# Fitting a minibinder to an ester cyclase

The only tryptophan in this ester cyclase sequence lies on a β-strand, near a phenylalanine, a histidine and several arginines. That surface is the site for a 63-residue minibinder with two helices, a connecting loop and a short strand.

Target: MQTLNDIYLAYLDSLNHQAFDELGTFVDDNVEHNGRPFGLSGYRDMLVKDFADIPDLRFEAEILVSDATRLAARLFFDCTPKSIFMDLPVNGRRVQFCEHVFYDFEQAKIRRVWSVLDKVAIERQLG

Starting binder: MTEEEIKALEEILEFLEEMIEDYKNGNDEIDFASEEDYEEALIFYEEILEKLKSGDVEVKIKV

Co-folded model of the target and the binder:
Amino acid sequence: MQTLNDIYLAYLDSLNHQAFDELGTFVDDNVEHNGRPFGLSGYRDMLVKDFADIPDLRFEAEILVSDATRLAARLFFDCTPKSIFMDLPVNGRRVQFCEHVFYDFEQAKIRRVWSVLDKVAIERQLG
Amino acid sequence: MTEEEIKALEEILEFLEEMIEDYKNGNDEIDFASEEDYEEALIFYEEILEKLKSGDVEVKIKV
Repeated sequence: MQTLNDIYLAYLDSLNHQAFDELGTFVDDNVEHNGRPFGLSGYRDMLVKDFADIPDLRFEAEILVSDATRLAARLFFDCTPKSIFMDLPVNGRRVQFCEHVFYDFEQAKIRRVWSVLDKVAIERQLG
Repeated sequence: MTEEEIKALEEILEFLEEMIEDYKNGNDEIDFASEEDYEEALIFYEEILEKLKSGDVEVKIKV
């Protein structure tokens, strides 16, 4: 039986290949993000924009903790936002930062996402 | 539970607690729809941590 950690790693791999046509394999049609009802299309649009803003974006999981229906992750990013990112003028500088993210899954698909990025780490790197 | 697993969970819990405190102090930089969403995430993480202590969760740490 596949665990949520295994499913989630496959999901991250699909993001890293920008296989967004297949996003519905991993994400529920009614997905919520930070309390907002993005839906699958809104969730896809967010990811498409993320990769447009940060062409070298890569999702790397440092820590995964899960039970049967829920998962918590610490993700690491080492990437080069082209201009403004999180209201910061990164402007093509390479930055490193983490994200802490929690998920509810329904029928092995992401249903709710609570995500926080470490903006302060980026601010300190920009000086 | 390994020392690395304990440290990882403590870091996640500490970071989530900081987010909730920042929200409650009027920091608008965190883009959650409501305080209830933050509190759900914290409760959720604490439940996973308790299950980790009993062995009812799976942990993976990238090396």

Every complex here is a computed model, and every outcome a prediction rather than a measurement. Each candidate changes binder residues in the parent, the best design so far.

## 1. Asp31Glu/Phe44Glu

The binder's loop residue Asp31 forms a salt bridge with target Arg36, and its second-helix Phe44 rests against target Arg70, Leu71 and Phe102. Does this candidate bind more or less avidly than the parent?

Less avidly, by prediction, and with no reliable pose. Putting a charge against a phenylalanine is plausibly costly, but neither change is tested alone.

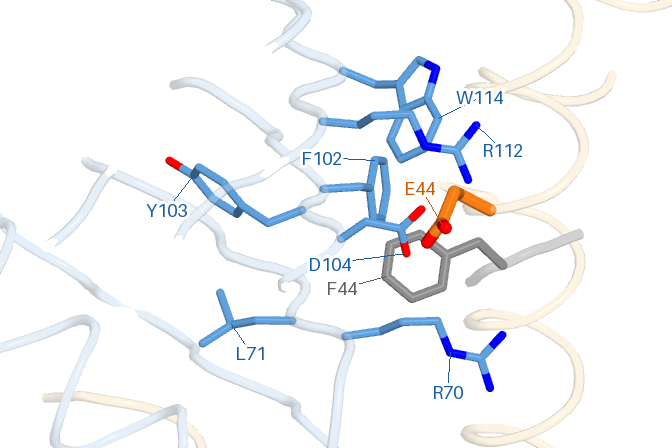
Phe44Glu overlaid on the parent's pose near target Arg70 and Phe102, with the old side chain gray, the new orange and target residues blue. In every panel, a dashed line is a polar contact in that particular model; the text goes by what most predictions agree on, which may be fewer bonds.

## 2. Asp31Glu/Glu40Asp/Val57Ile

Besides Asp31's bridge, this involves second-helix Glu40, paired with target Arg112, and loop residue Val57, against target Val65 and Ser66. Would binding be weaker or stronger?

Weaker, the prediction says, again without a dependable pose. Both acids keep their charge but alter their reach, which may matter for salt bridges.

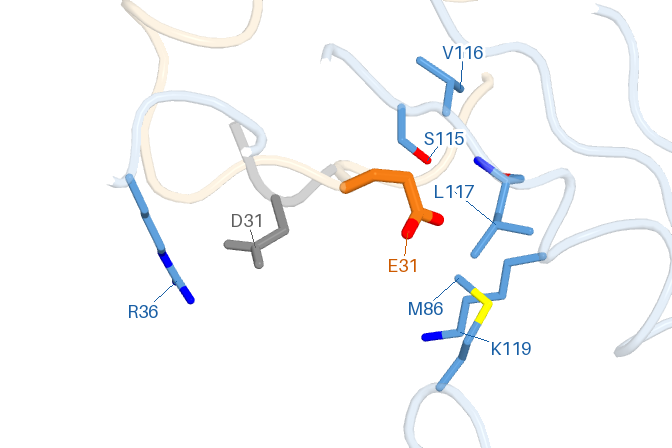
Asp31Glu, with target Arg36, Val116 and Lys119.

## 3. Glu29Arg/Ile30Tyr

In the binder's loop, Glu29 grazes target Lys119 and Ile30 grazes target Val116. What is the call: keep, cut or indifferent?

Indifferent; predicted binding is about flat, so the parent stays. Tyr30 settles against target Val116, while Arg29 only brushes target Lys119 and Val120. The added contact apparently counts for little.

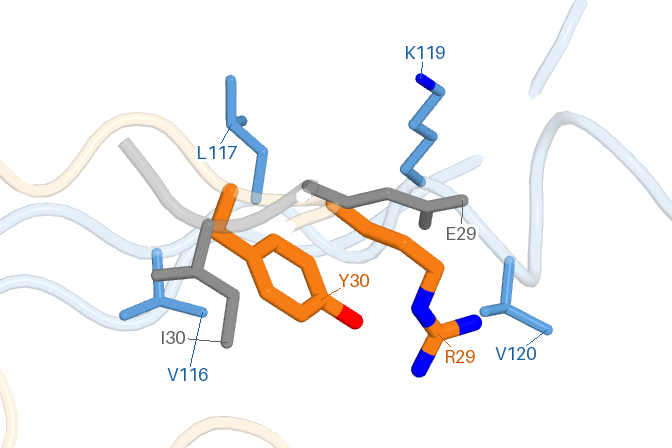
Glu29Arg/Ile30Tyr, with target Val116, Lys119 and Val120.

## 4. Phe15Ala/Glu58Thr

First-helix Phe15 touches target His100 and Val116. Glu58, on the binder's strand, contacts target Thr3, Asn5 and Ser66 and sits near the like-charged target Asp6. Does this pair hurt binding?

No, it is predicted to help, and becomes the parent. Ala15 still meets target His100, and Thr58 keeps the backbone hydrogen bonds to target Asn5 and Ser66. Relief of repulsion could explain the gain, as could the first helix resettling around a smaller side chain.

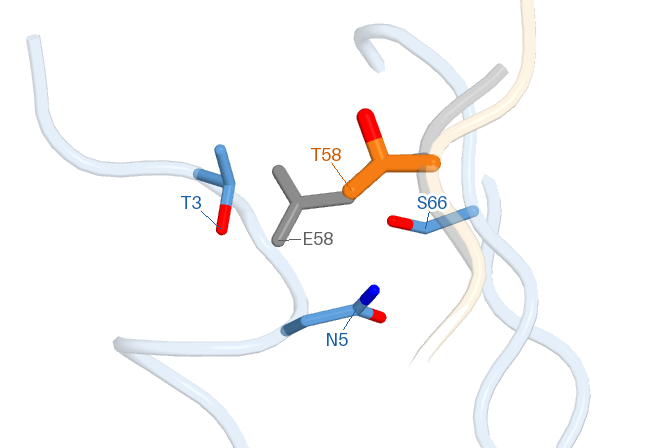
Glu58Thr, with target Thr3, Asn5 and Ser66.

## 5. Ile43Asp/Glu47Asn

On the second helix, Ile43 has no consistent partner, while Glu47 bridges to target Arg70. Is this candidate more or less avid?

Less avid, in the model. Asp43 finds no partner either, Asn47 only skims target Asp67 and Arg70, and binder Phe44 shifts its contacts. Losing the bridge with little in return may be the cost.

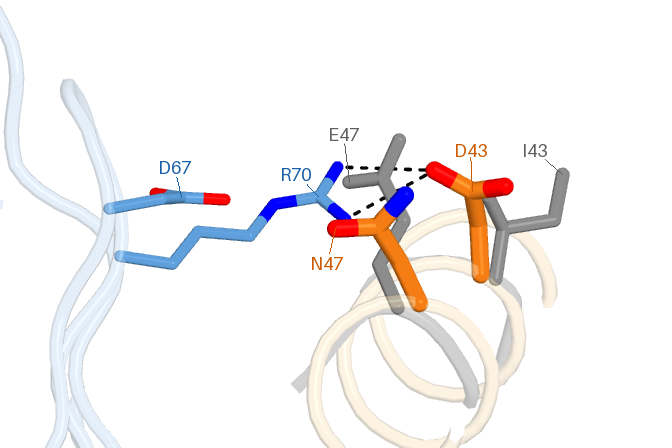
Ile43Asp/Glu47Asn near target Asp67 and Arg70, with the parent overlaid on the new pose.

## 6. Ala33Leu/Ile61Val

Loop residue Ala33 lightly touches target Arg36, as strand residue Ile61 does target Glu62. Would binding be weaker or stronger?

Weaker is the prediction, and no pose is trustworthy. Leucine might crowd the target's loop, but such faint original contacts leave the result unexplained.

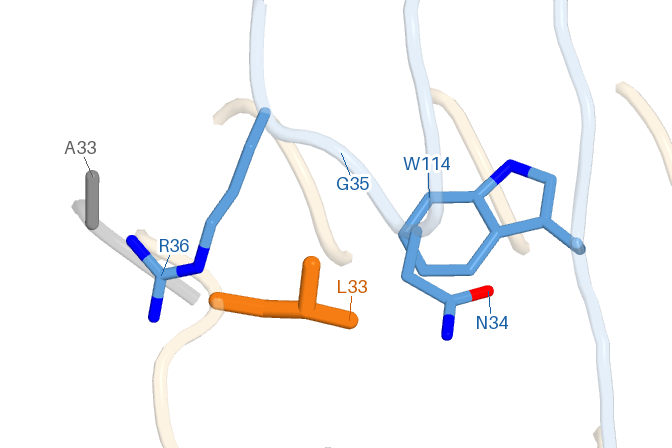
Ala33Leu overlaid on the parent's pose, with target Asn34, Gly35, Arg36 and Trp114.

## 7. Ile30Leu/Glu47Tyr/Lys51Glu

Binder Ile30 now lies against target Asn34 and Trp114. On the second helix, Glu47 bridges to target Arg70, and Lys51 leans on that arginine despite sharing its charge. Keep, cut or indifferent?

Cut; predicted binding is far worse. Without a credible pose, the damage cannot be divided among the changes.

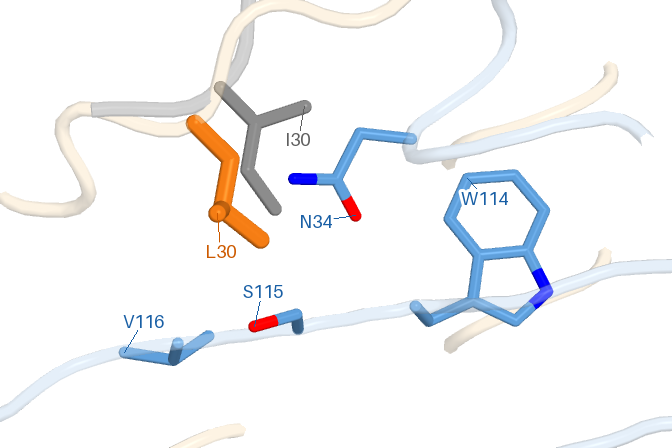
Ile30Leu, with target Asn34, Trp114 and Val116.

## 8. Glu29Arg/Lys60Trp

Loop residue Glu29 grazes target Lys119. Strand residue Lys60 touches target Leu9 and pairs through its backbone with target Leu64. Does this candidate hurt binding?

No, it is expected to help, and both changes carry forward. Trp60 keeps the backbone bond and spreads across target Asn5, Leu9, Ala61, Glu62 and Leu64. Arg29 has no lasting contact, so the broad ring is the likelier contributor.

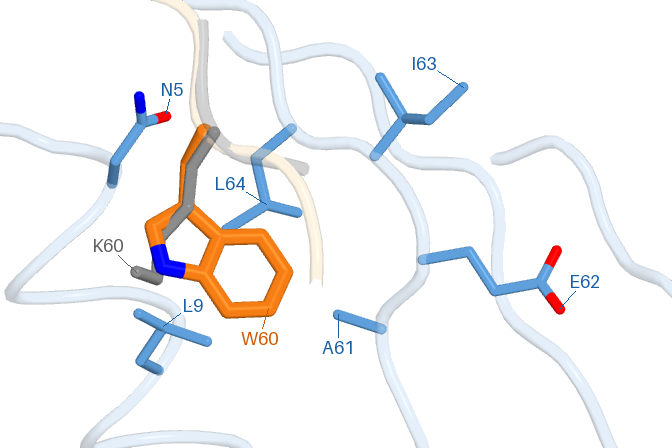
Lys60Trp, with target Asn5, Leu9, Glu62 and Leu64.

## 9. Asp31Glu/Glu47Arg

Binder Asp31 now only brushes target Arg36, while Glu47 still bridges to target Arg70. Is this candidate more or less avid?

Less avid, as computed. Glu31 gains a bridge to target Arg36, but Arg47 puts a positive charge beside target Arg70. Repulsion may outweigh the gain, though every candidate with Glu31 has also fallen behind.

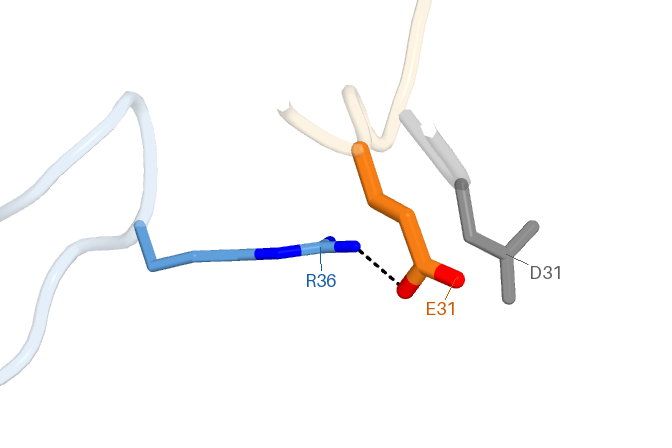
Asp31Glu, with target Arg36.

## 10. Met19Ser/Phe32Leu

First-helix Met19 covers target Phe102, Trp114 and Val116, and loop residue Phe32 skims target Asn34, Arg36 and Trp114. Would binding be weaker or stronger?

Weaker, by prediction. Leu32 meets target Asn34, but Ser19 scarcely reaches target Val116. Serine is probably too small and polar for this hydrophobic patch.

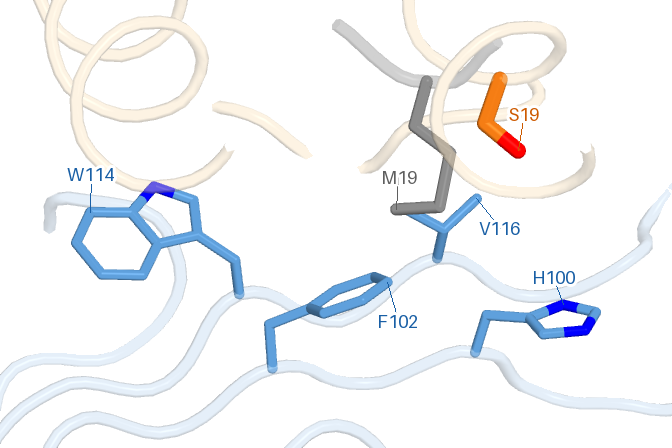
Met19Ser, with target His100, Phe102, Trp114 and Val116.

## 11. Glu11Thr/Asp37Val

First-helix Glu11 touches target Ile63 and bridges to target Arg74, while second-helix Asp37 has no regular partner. Keep, cut or indifferent?

Keep; modelled binding improves, giving a new parent. Thr11 retains the contact with target Ile63. Val37 nestles against target Asn34 and Gly35, with a backbone hydrogen bond to target Trp114. Replacing an idle charge with a snug nonpolar group may more than repay the lost bridge.

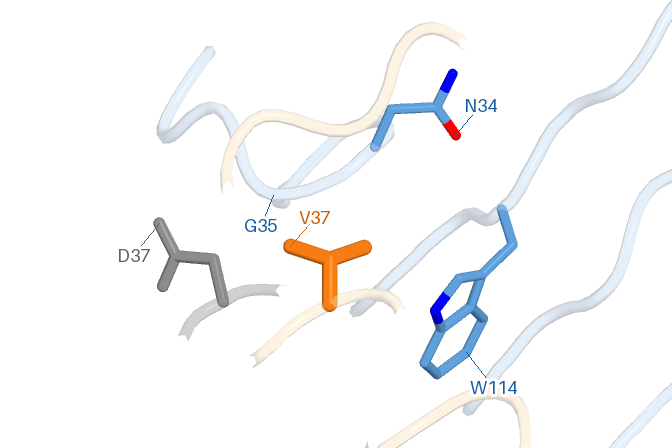
Asp37Val near target Asn34, Gly35 and Trp114, with the parent overlaid on the new pose.

## 12. Glu40Asp/Ile61Val

Second-helix Glu40 bridges to target Arg112 and lies against target Trp114, while strand residue Ile61 grazes target Glu62. Do these changes hurt binding?

Yes, predicted binding suffers. Val61 behaves much as before, but Asp40 loses the bridge and hardly meets the tryptophan. Aspartate seems too short, consistent with candidate 2.

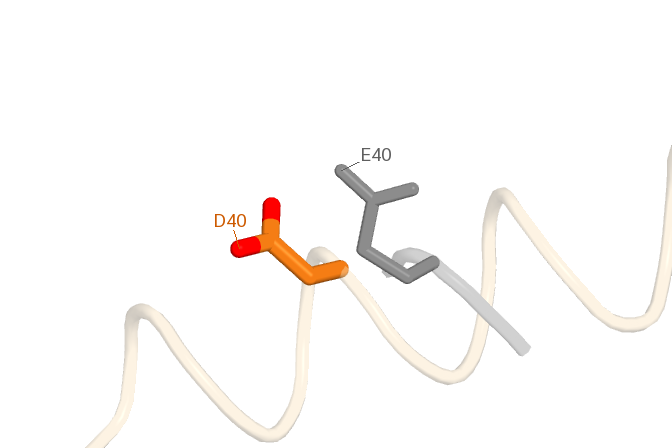
Glu40Asp, with the parent overlaid on the new pose and no target residue close enough to draw.

## 13. Glu5Gln/Met19Tyr

On the first helix, Glu5 makes no sustained contact, while Met19 touches target Phe102 and Val116. Is this candidate more or less avid?

Far less avid, in the model. Gln5 stays uninvolved, Tyr19 meets only target Val116, and binder Val37 loses its hold on target Asn34 and Trp114. The ring may fit poorly in these particular surroundings.

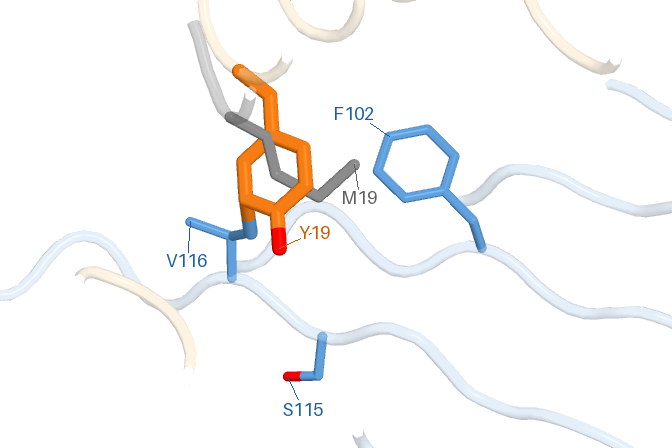
Met19Tyr, with target Phe102, Ser115 and Val116.

## 14. Met19Tyr/Glu47Asn/Ile48Leu

Binder Met19 touches target Phe102 and Val116, and Glu47 bridges to target Arg70. Its second-helix neighbor Ile48 has no stable contact. Would binding be weaker or stronger?

Stronger, the prediction says, and all three changes carry forward. Tyr19 hydrogen-bonds to target His100 and covers target Phe102 and Val116. Asn47 gives up the bridge, but Leu48 reaches target Arg70 and Phe102. Tyr19 and Asn47 each appeared in a losing candidate, so context seems decisive; perhaps Leu48 helps seat the helices so that the ring fits.

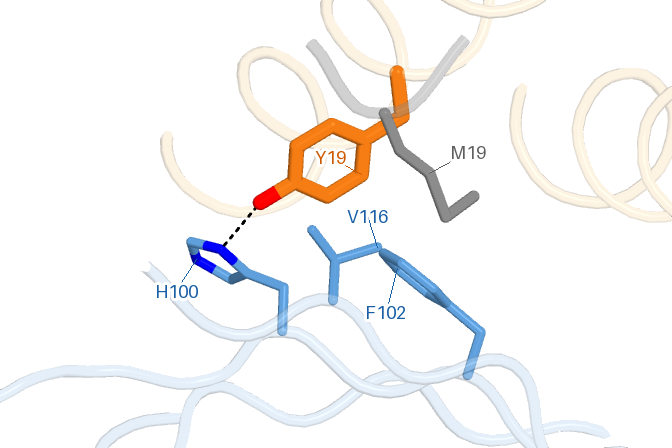
Met19Tyr, with target His100, Phe102 and Val116.

## 15. Ile12Asp/Phe32Met/Val59Leu

First-helix Ile12 rests on target Ile63 and Val65, and loop residue Phe32 on target Trp114. Strand residue Val59 skims target Asn5, Leu64 and Val65. Keep, cut or indifferent?

Cut; computed binding is much worse. Asp12 bridges to target Arg74, but binder Ala8 and Thr11 lose target Ile63. Met32 leaves the tryptophan, and Leu59 remains marginal. A salt bridge seems a poor trade for this hydrophobic packing.

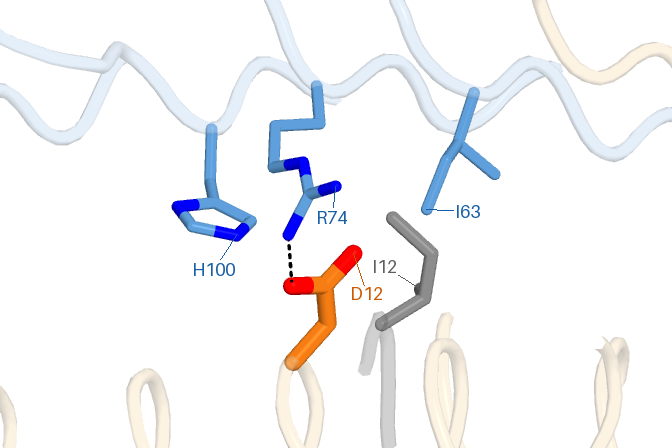
Ile12Asp near target Ile63, Arg74 and His100, with the parent overlaid on the new pose.

## 16. Leu9Ser/Phe44Gln/Leu52Ile

First-helix Leu9 lies against target Val65, which second-helix Leu52 only grazes. Binder Phe44 spans target Arg70, Phe102, Asp104 and Trp114. Does this candidate hurt binding?

Yes, predicted binding suffers badly. Ile52 gains contact with target Val65, but Ser9 and Gln44 keep only faint touches. Turning two hydrophobic anchors polar is the likely cause, echoing Phe44Glu.

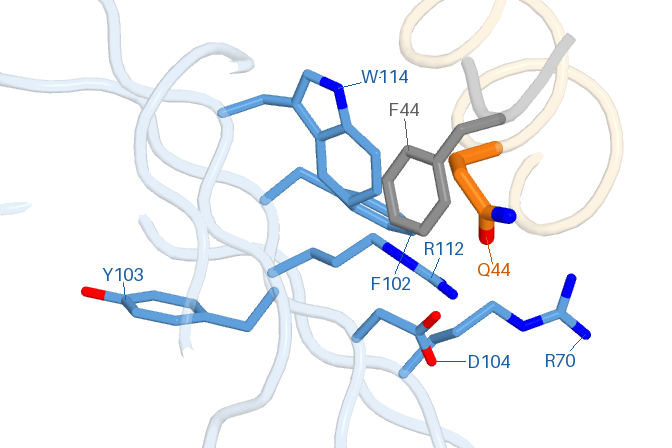
Phe44Gln, with target Arg70, Phe102, Asp104 and Trp114.

## What this target wants

Candidate 14 is the best overall, predicted to bind far better than the start, with a confidently modelled interface. It carries Glu11Thr/Phe15Ala/Met19Tyr/Glu29Arg/Asp37Val/Glu47Asn/Ile48Leu/Glu58Thr/Lys60Trp.

Final binder: MTEEEIKALETILEALEEYIEDYKNGNDRIDFASEEVYEEALIFYENLLEKLKSGDVTVWIKV

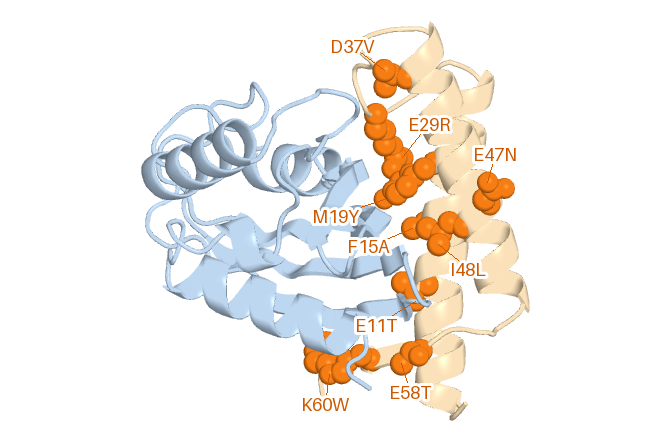
The final complex, with the target pale blue, the binder pale orange and side chains that differ from the start as orange spheres.

The predictions favor hydrophobic cover over the target's strands. Binder Leu9 and Ile12 serve the patch at target Ile63 and Val65. Binder Val37, Phe44, Tyr45 and Leu48 cover the area around target Phe102 and Trp114, with Phe32 also on the tryptophan. Binder position 19 suits a large side chain, and tyrosine is favored only alongside Asn47 and Leu48.

At the edges, the models favor a binder strand paired with target Glu62, Leu64 and Ser66, uncharged at position 58 and broadly aromatic at 60. They also favor retaining binder Asp31 for target Arg36 and the longer Glu40 for target Arg112.

Since changes always came in groups, each preference is an inference. The predictions argue against small or polar replacements for the hydrophobic anchors, against arginine at binder position 47 beside target Arg70, and against giving up packing to gain a salt bridge.